The binder in this study covered a largely basic surface on a type II toxin-antitoxin system RelE/ParE family toxin from the Parcubacteria group. Arginine-rich strands lay at its center, bordered by a helix and by loops bearing both charged and nonpolar side chains.

Target sequence: MFEISFDSRALKDLQTIPRQSALLLSKVLAIMEGNPFAPELRVKKLEDPLVGYRVRKGDYRILFEVVGKKVFVYAIRHRKDAYR

Starting binder, a helical minibinder of 91 residues: SMEELRQAIAKLREMMKNALKYSPKEIEENMEEMFRLLKKVLGMTKKQFLAEYAKTAKNNADKSDNEVFEIFLALMTHDVKDDLEELEEQQ

Predicted starting complex, target first:
């Protein structure tokens, strides 16, 4: 199992999003604890100068690095709302 | 349109290749062009654009202006690529 930790700013981002969205992301994080590269996550490697990987869920993106058995979530980003 | 998204991605990547070499004036000029591109293809308002840049700078306070700009370009390029991918999936 992988241990998930958060950069303090990423944790703050997670705490400011709607509760329903946070619950969806928590399910993604639970899958990552088993395997951060699980096929269902459809992980993509980020391009330089960004480091690590990205998982997409709805309008949210989880950016993370993996070192040994640790997953370090360093950013949670929200796509802009593009539709009315 | 998909063509506009592809053109924006190409332009943003060109800026990324040069970002570390830009003078302060060149950063300012390319920031303005970047906003015009993102407004066109993502519908970003000026307020949203400045907020995203400010957040990127805050999260990378230990880095130079050039490095922050390069990171911001990379983040926005991924956002534009995501929109292109979604549009392609609707085809």
């Amino acid at each position: 199992m992988f241990e998930i930790s958060f950069d303090s700013r990423a944790l703050k981002d997670l705490q400011t999003i709607p509760r329903q969205s946070a619950l969806l992301l928590s399910k993604v994080l639970a899958i990552m604890e088993g395997n951060p590269f699980a096929p269902e996550l459809r992980v993509k490697k980020l391009e330089d100068p960004l480091v690590g990987y990205r998982v997409r869920k709805g309008d949210y993106r989880i950016l993370f690095e993996v070192v040994g058995k640790k997953v370090f979530v360093y950013a949670i980003r929200h796509r802009k709302d593009a539709y009315r | 349109s998909m063509e506009e998204l592809r053109q924006a991605i190409a332009k943003l990547r060109e800026m990324m290749k040069n970002a570390l070499k830009y003078s302060p004036k060149e950063i300012e000029e390319n920031m303005e062009e970047m906003f015009r591109l993102l407004k066109k293809v993502l519908g970003m308002t000026k307020k949203q654009f400045l907020a995203e840049y400010a957040k990127t700078a805050k999260n990378n306070a230990d880095k130079s202006d050039n490095e922050v700009f390069e990171i911001f370009l990379a983040l926005m390029t991924h956002d534009v690529k995501d929109d292109l991918e979604e549009l392609e999936e609707q085809q």

All structures and binding outcomes here were estimated by computation, and none was measured. Every change was made in the binder and judged against the running best, initially the starting design.

## Variant 1: Glu86 and Glu89

In helix 4, Glu86 to Phe replaced a salt-bridge partner of target Arg79, and Glu89 to Lys replaced a residue grazing target Arg56. Predicted binding fell sharply, and no reliable pose emerged. Removing acids beside arginines probably hurt, though neither change was isolated.

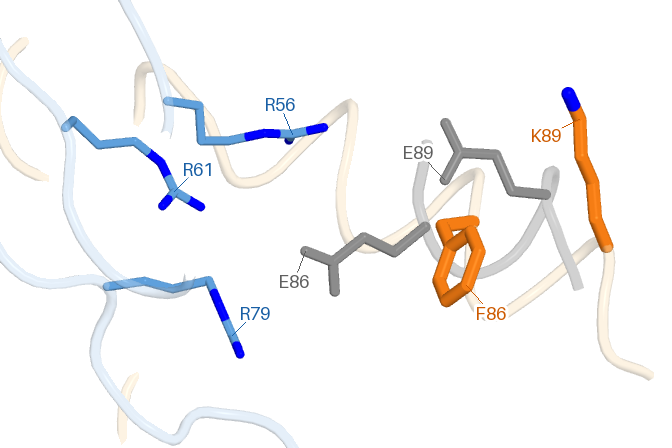
Glu86 to Phe and Glu89 to Lys near target Arg56, Arg61 and Arg79, with old side chains gray, new ones orange and target residues blue. Here and below, any dashes link polar atoms that lie close in one sampled model; some don't hold up in repeat predictions, and the text doesn't count them.

## Variant 2: Leu42 and Asp82

Leu42 to Asp altered a helix 2 residue without lasting target contact. Asp82 to Gln, in helix 4, removed a charge paired with target Arg54, Arg56 and Arg61. For binding, the pair was predicted to be highly detrimental. The binder could not be placed with confidence, plausibly because the arginine cluster had lost a counter-charge.

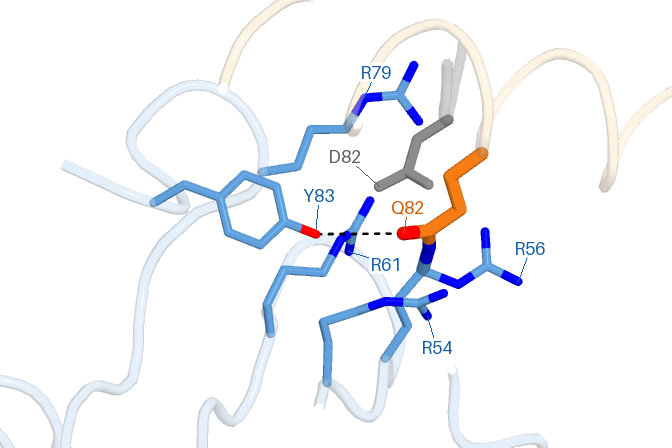
Asp82 to Gln with target Arg54, Arg56, Arg61, Arg79 and Tyr83.

## Variant 3: Arg13

Arg13 to Lys shortened a helix 1 side chain that formed a salt bridge with target Glu47. The modelled complex was about as stable as before. Lysine made no persistent contact, suggesting that this bridge was dispensable.

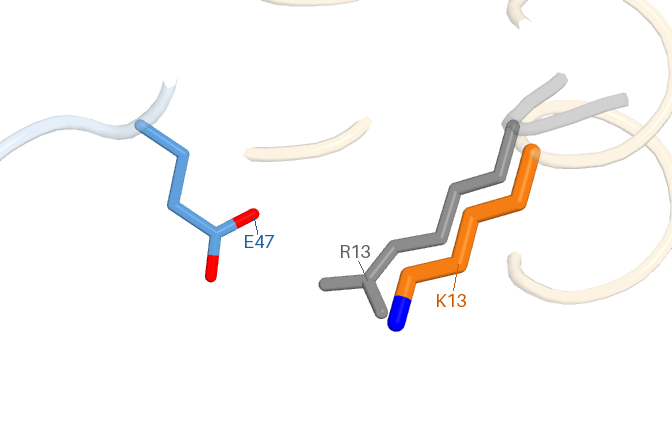
Arg13 to Lys beside target Glu47.

## Variant 4: Gly43 and Ala74

Gly43 to Ser fell in a loop, with no regular target contact, while Ala74 to Gly removed a helix 4 methyl group resting on target Pro49 and Leu50. A large decrease in binding was predicted, with no trustworthy pose. Glycine may have cost both packing and helix stability, but serine could also have strained the loop.

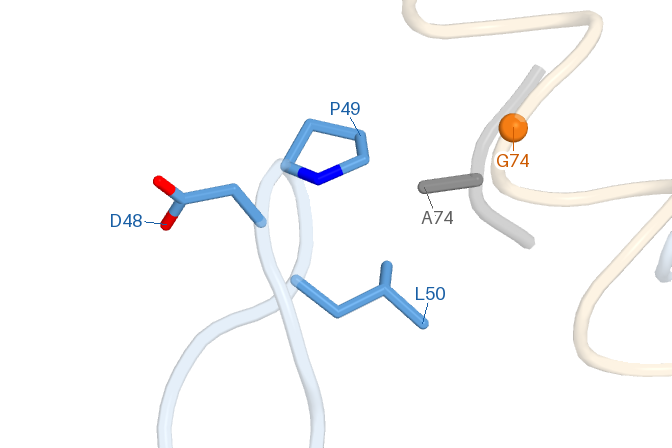
Ala74 to Gly near target Asp48, Pro49 and Leu50.

## Variant 5: Met44

Met44 to Trp enlarged a loop residue lying against target Lys80. Its computed effect on binding was roughly neutral. Tryptophan only brushed target Arg79, so its extra surface apparently found little use.

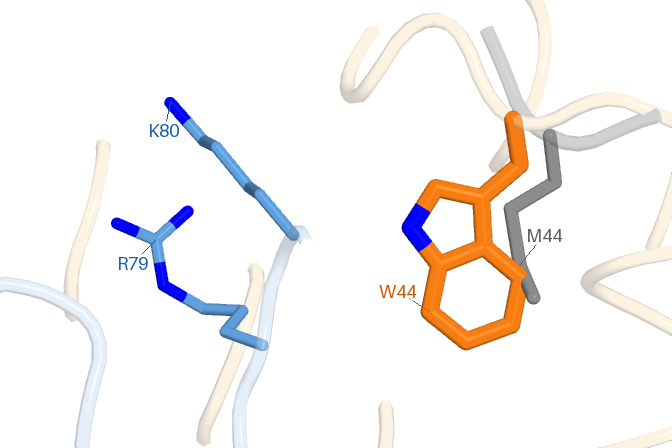
Met44 to Trp near target Arg79 and Lys80.

## Variant 6: Asn59

Asn59 to Glu changed a helix 3 residue that leaned on target Arg9 and made a backbone hydrogen bond to it. The complex was expected to be about equally stable. The hydrogen bond survived, and repulsion from nearby target Asp13 may have offset any attraction to the arginine.

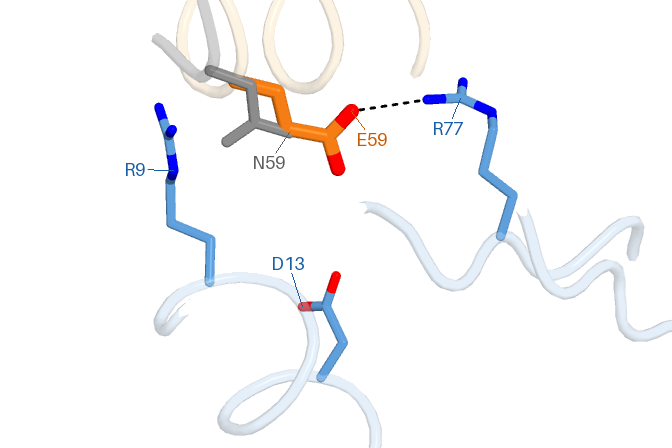
Asn59 to Glu with target Arg9, Asp13 and Arg77.

## Variant 7: Glu89

Glu89 to Arg reversed the charge that lightly touched target Arg56. Predicted binding decreased. The pose shifted, leaving the new arginine without a stable partner and binder Leu87 against target Tyr83. The basic surface probably repelled the added positive charge.

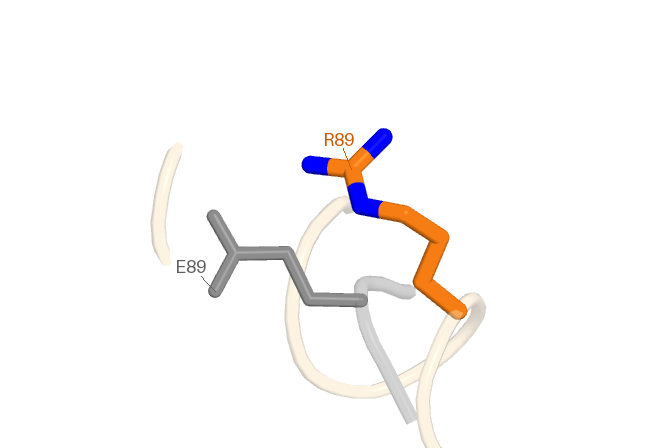
Glu89 to Arg, with the old binder laid onto the new pose and no target residue close enough to draw.

## Variant 8: His78

His78 to Leu replaced a helix 4 ring that sat against target Leu46. The change was predicted to benefit binding, and this variant became the running best. Leucine kept the contact, and its nonpolar side chain probably suited that neighbor better. Salt bridges also rearranged: binder Glu85 gained target Arg54, while binder Glu52 lost target Arg77 and binder Asp82 lost target Arg56.

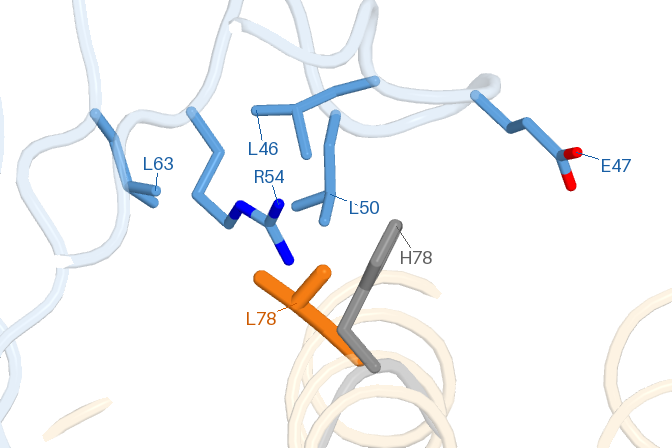
His78 to Leu among target Leu46, Glu47, Leu50, Arg54 and Leu63.

## Variant 9: Leu42 and Asp82

Leu42 to Ile reshaped a residue now touching target Tyr83, and Asp82 to Gln neutralized the partner of target Arg54 and Arg61. The modelled complex was far less stable, with no dependable pose. A similar result with different replacements at position 42 cast suspicion on the shared glutamine.

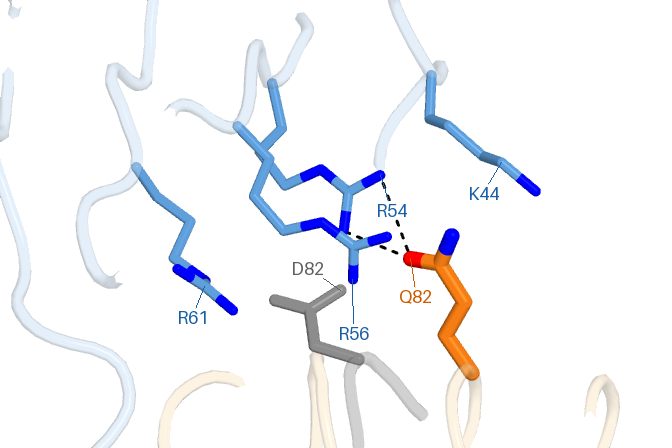
Asp82 to Gln with target Lys44, Arg54, Arg56 and Arg61.

## Variant 10: Asn59 and Leu78

Asn59 to Asp put an acid against target Arg9, and Leu78 to Asp put another against target Leu46. Computed binding dropped steeply, and the binder's placement was uncertain. Since position 59 had tolerated glutamate, a charge pressed against the target's leucine was the likelier cause.

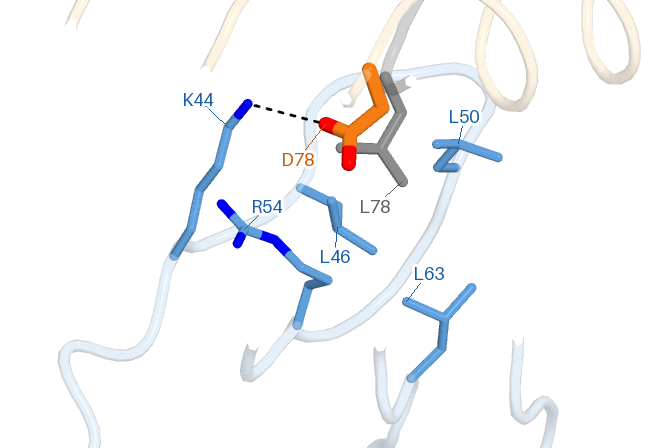
Leu78 to Asp among target Lys44, Leu46, Leu50, Arg54 and Leu63.

## Variant 11: Met16 and Asp83

Met16 to Lys altered a helix 1 residue that skimmed target Pro49. Asp83 to Glu lengthened a helix 4 acid paired with target Arg79. Together they were predicted to be beneficial, and both joined Leu78 in the running best.

Lys16 formed a salt bridge with target Glu47 and a hydrogen bond to the backbone of target Asp48. Glu83 kept its bridge, although it lay near the like charge of target Asp81. Binder Leu78 also reached target Leu63, and binder Glu52 regained target Arg77, while packing on target Tyr83 was lost. Lysine's fit to the acidic loop offered a plausible explanation, but neither change was tested alone.

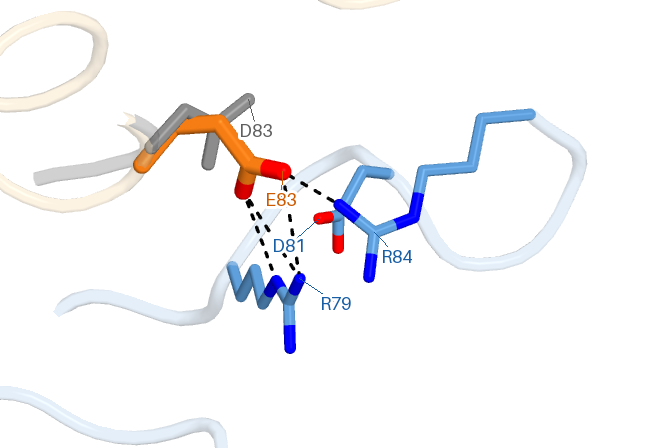
Asp83 to Glu near target Arg79, Asp81 and Arg84.

## Variant 12: Glu52

Glu52 to Asp shortened a helix 3 acid bridging target Arg77 and Lys80. Predicted stability of the complex hardly moved. Aspartate kept the same partners, so charge seemed to matter more than reach.

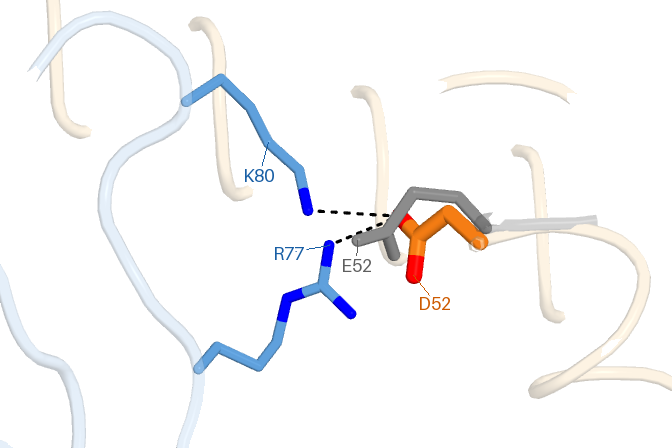
Glu52 to Asp with target Arg77 and Lys80.

## Variant 13: Lys46

Lys46 to Glu reversed a helix 3 charge that had no consistent target partner. Essentially no change in binding was predicted. Glutamate found no partner either, and was probably too distant to matter.

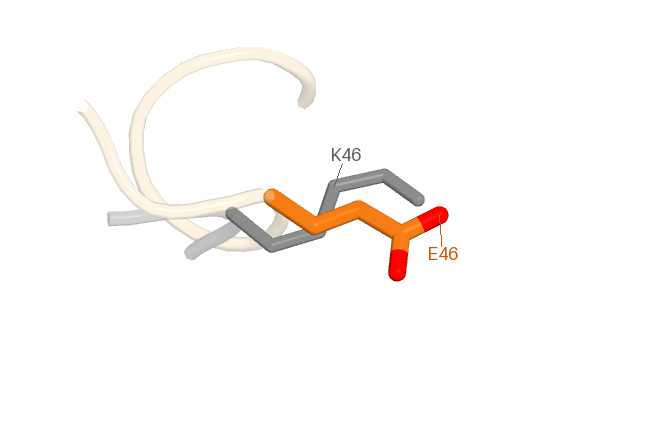
Lys46 to Glu, with no target residue close enough to draw.

## Variant 14: Gln48 and Leu78

Gln48 to Met changed a helix 3 residue just touching target Lys80, and Leu78 to Phe enlarged the side chain nestled against target Leu46 and Leu63. The pair was computed to be strongly detrimental to binding. Methionine lay against target Lys80 and Ala82, while phenylalanine kept target Leu46 but traded Leu63 for Arg54. The ring may have fitted poorly, though methionine's part remained unknown.

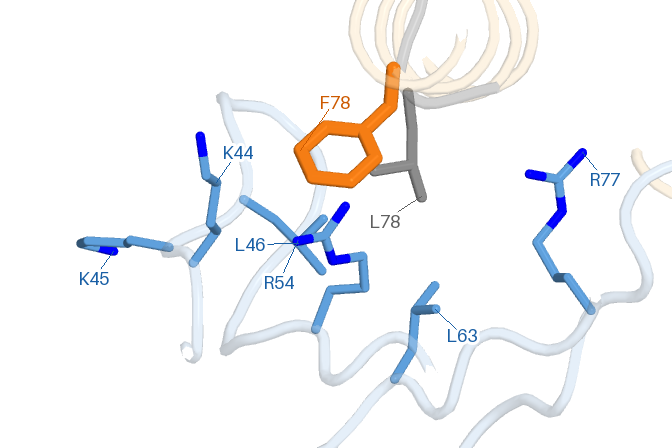
Leu78 to Phe among target Lys44, Lys45, Leu46, Arg54, Leu63 and Arg77.

## Variant 15: Ala74 and Leu75

In helix 4, Ala74 to Ser added a hydroxyl beside target Leu50, and Leu75 to Met replaced a residue contacting target Leu50 and Arg77. The complex was predicted to be less stable. Both kept their neighbors, with serine adding target Pro49 and methionine adding target Leu63. However, binder Leu78 lost target Leu63, and binder Lys16 lost its bridge to target Glu47. The new packing may have displaced more useful contacts.

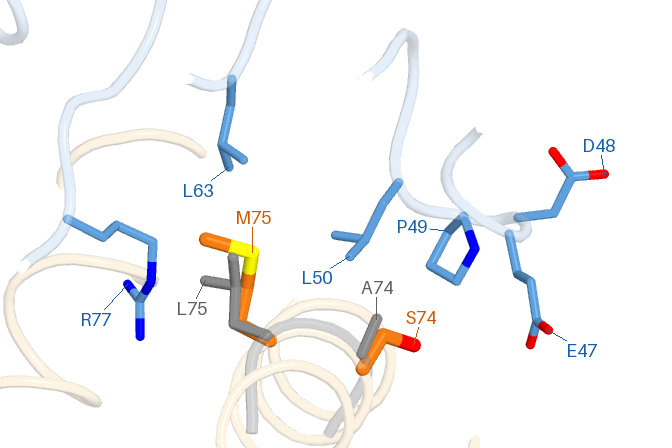
Leu75 to Met and Ala74 to Ser near target Glu47, Pro49, Leu50, Leu63 and Arg77.

## Variant 16: Asp79 and Asp82

Asp79 to Ser removed a helix 4 salt bridge to target Arg77, and Asp82 to Lys reversed the charge facing target Arg54, Arg56 and Arg61. Predicted binding declined greatly, and no credible pose was found. Lost attraction and new repulsion probably combined.

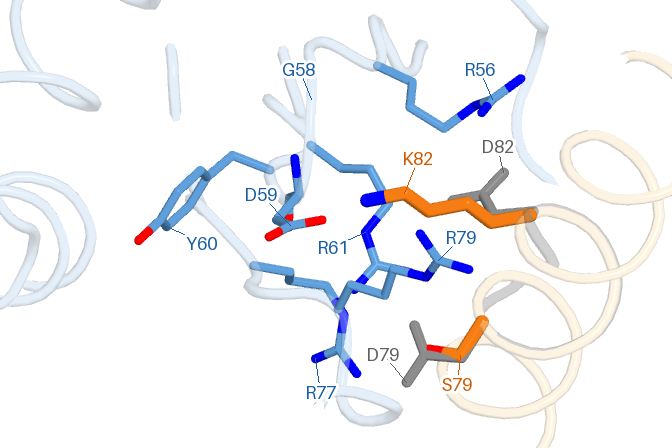
Asp82 to Lys and Asp79 to Ser, laid onto the earlier design's pose, near target Arg56, Arg61, Arg77 and Arg79.

## Variant 17: Pro24

Pro24 to Lys changed a helix 2 residue with no sustained target contact. For modelled binding, it was about neutral. Lysine likewise stayed clear of the target, which probably explained the tolerance.

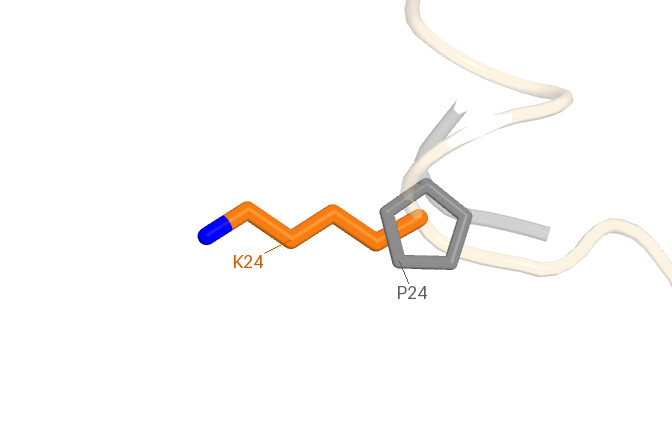
Pro24 to Lys, with no target residue close enough to draw.

## Variant 18: Asp82

Asp82 to Asn kept the shape but removed the charge of the residue bridging target Arg54 and Arg61 and touching Arg56. The computed complex was less stable. Asparagine hydrogen-bonded to target Arg54 and rested against Arg61, but could form no salt bridges. This isolated change suggested that the charge itself mattered, in keeping with the glutamine and lysine variants.

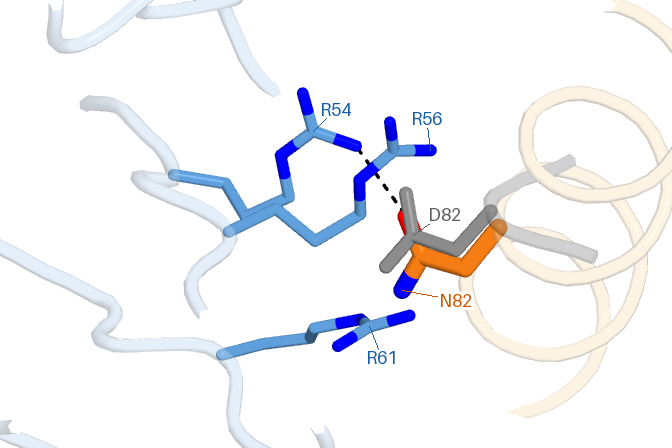
Asp82 to Asn with target Arg54, Arg56 and Arg61.

## Variant 19: Glu70

Glu70 to Arg reversed the charge of a helix 4 residue lying on target Pro49. Predicted binding was little changed. Arginine kept that contact, which presumably needed only the side chain's carbon stem. New contacts between binder residues 42 to 44 and target Tyr83, replacing one with target Lys80, brought no net gain.

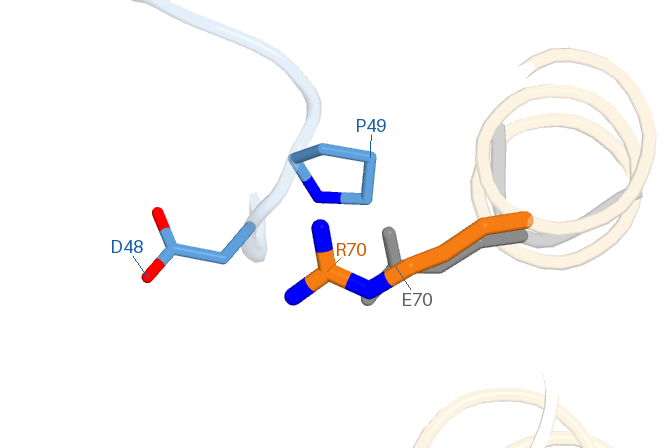
Glu70 to Arg beside target Asp48 and Pro49.

## The final design

Variant 11 was the best overall, carrying His78 to Leu, Met16 to Lys and Asp83 to Glu. Its interface was modelled with confidence, and it was predicted to bind far better than the starting design.

Final sequence: SMEELRQAIAKLREMKKNALKYSPKEIEENMEEMFRLLKKVLGMTKKQFLAEYAKTAKNNADKSDNEVFEIFLALMTLDVKDELEELEEQQ

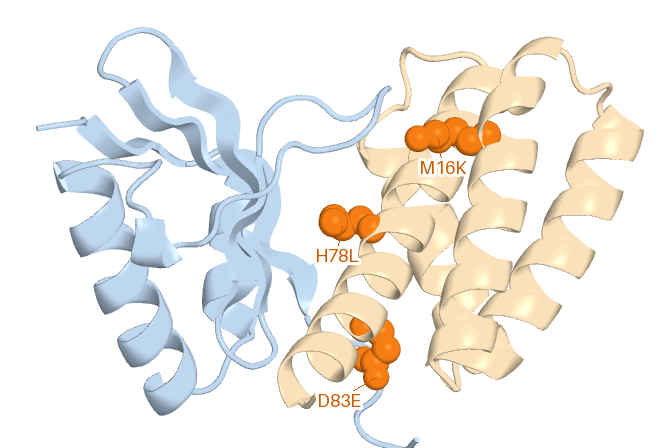
The whole final complex, with the target pale blue, the binder pale orange and side chains that differ from the start as orange spheres.

## What the target wanted

The predictions favored an acidic helix 4 laid across the target's arginines. Binder Asp82, facing target Arg54, Arg56 and Arg61, had the clearest support. Around it, binder Asp79 paired with target Arg77, Glu83 and Glu86 with target Arg79, Glu85 with target Arg54 and Arg56, and Glu89 with target Arg42 and Arg56.

Beside these acids, the predictions favored modest nonpolar side chains: binder Leu78 against target Leu46 and Leu63, and binder Ala74 and Leu75 against target Leu50. Positive charge suited the target's acidic loop, where binder Lys16 met Glu47 and the Asp48 backbone, although its benefit was seen only together with Glu83. Binder positions 13, 24, 44, 46, 52, 59 and 70 tolerated the replacements tried.

The predictions argued against neutralizing Asp82 or placing positive charge at position 89. Less directly, from paired changes, they also disfavored removing Asp79 or Glu86, putting an acid or phenylalanine at position 78, and disturbing the packing at positions 74 and 75.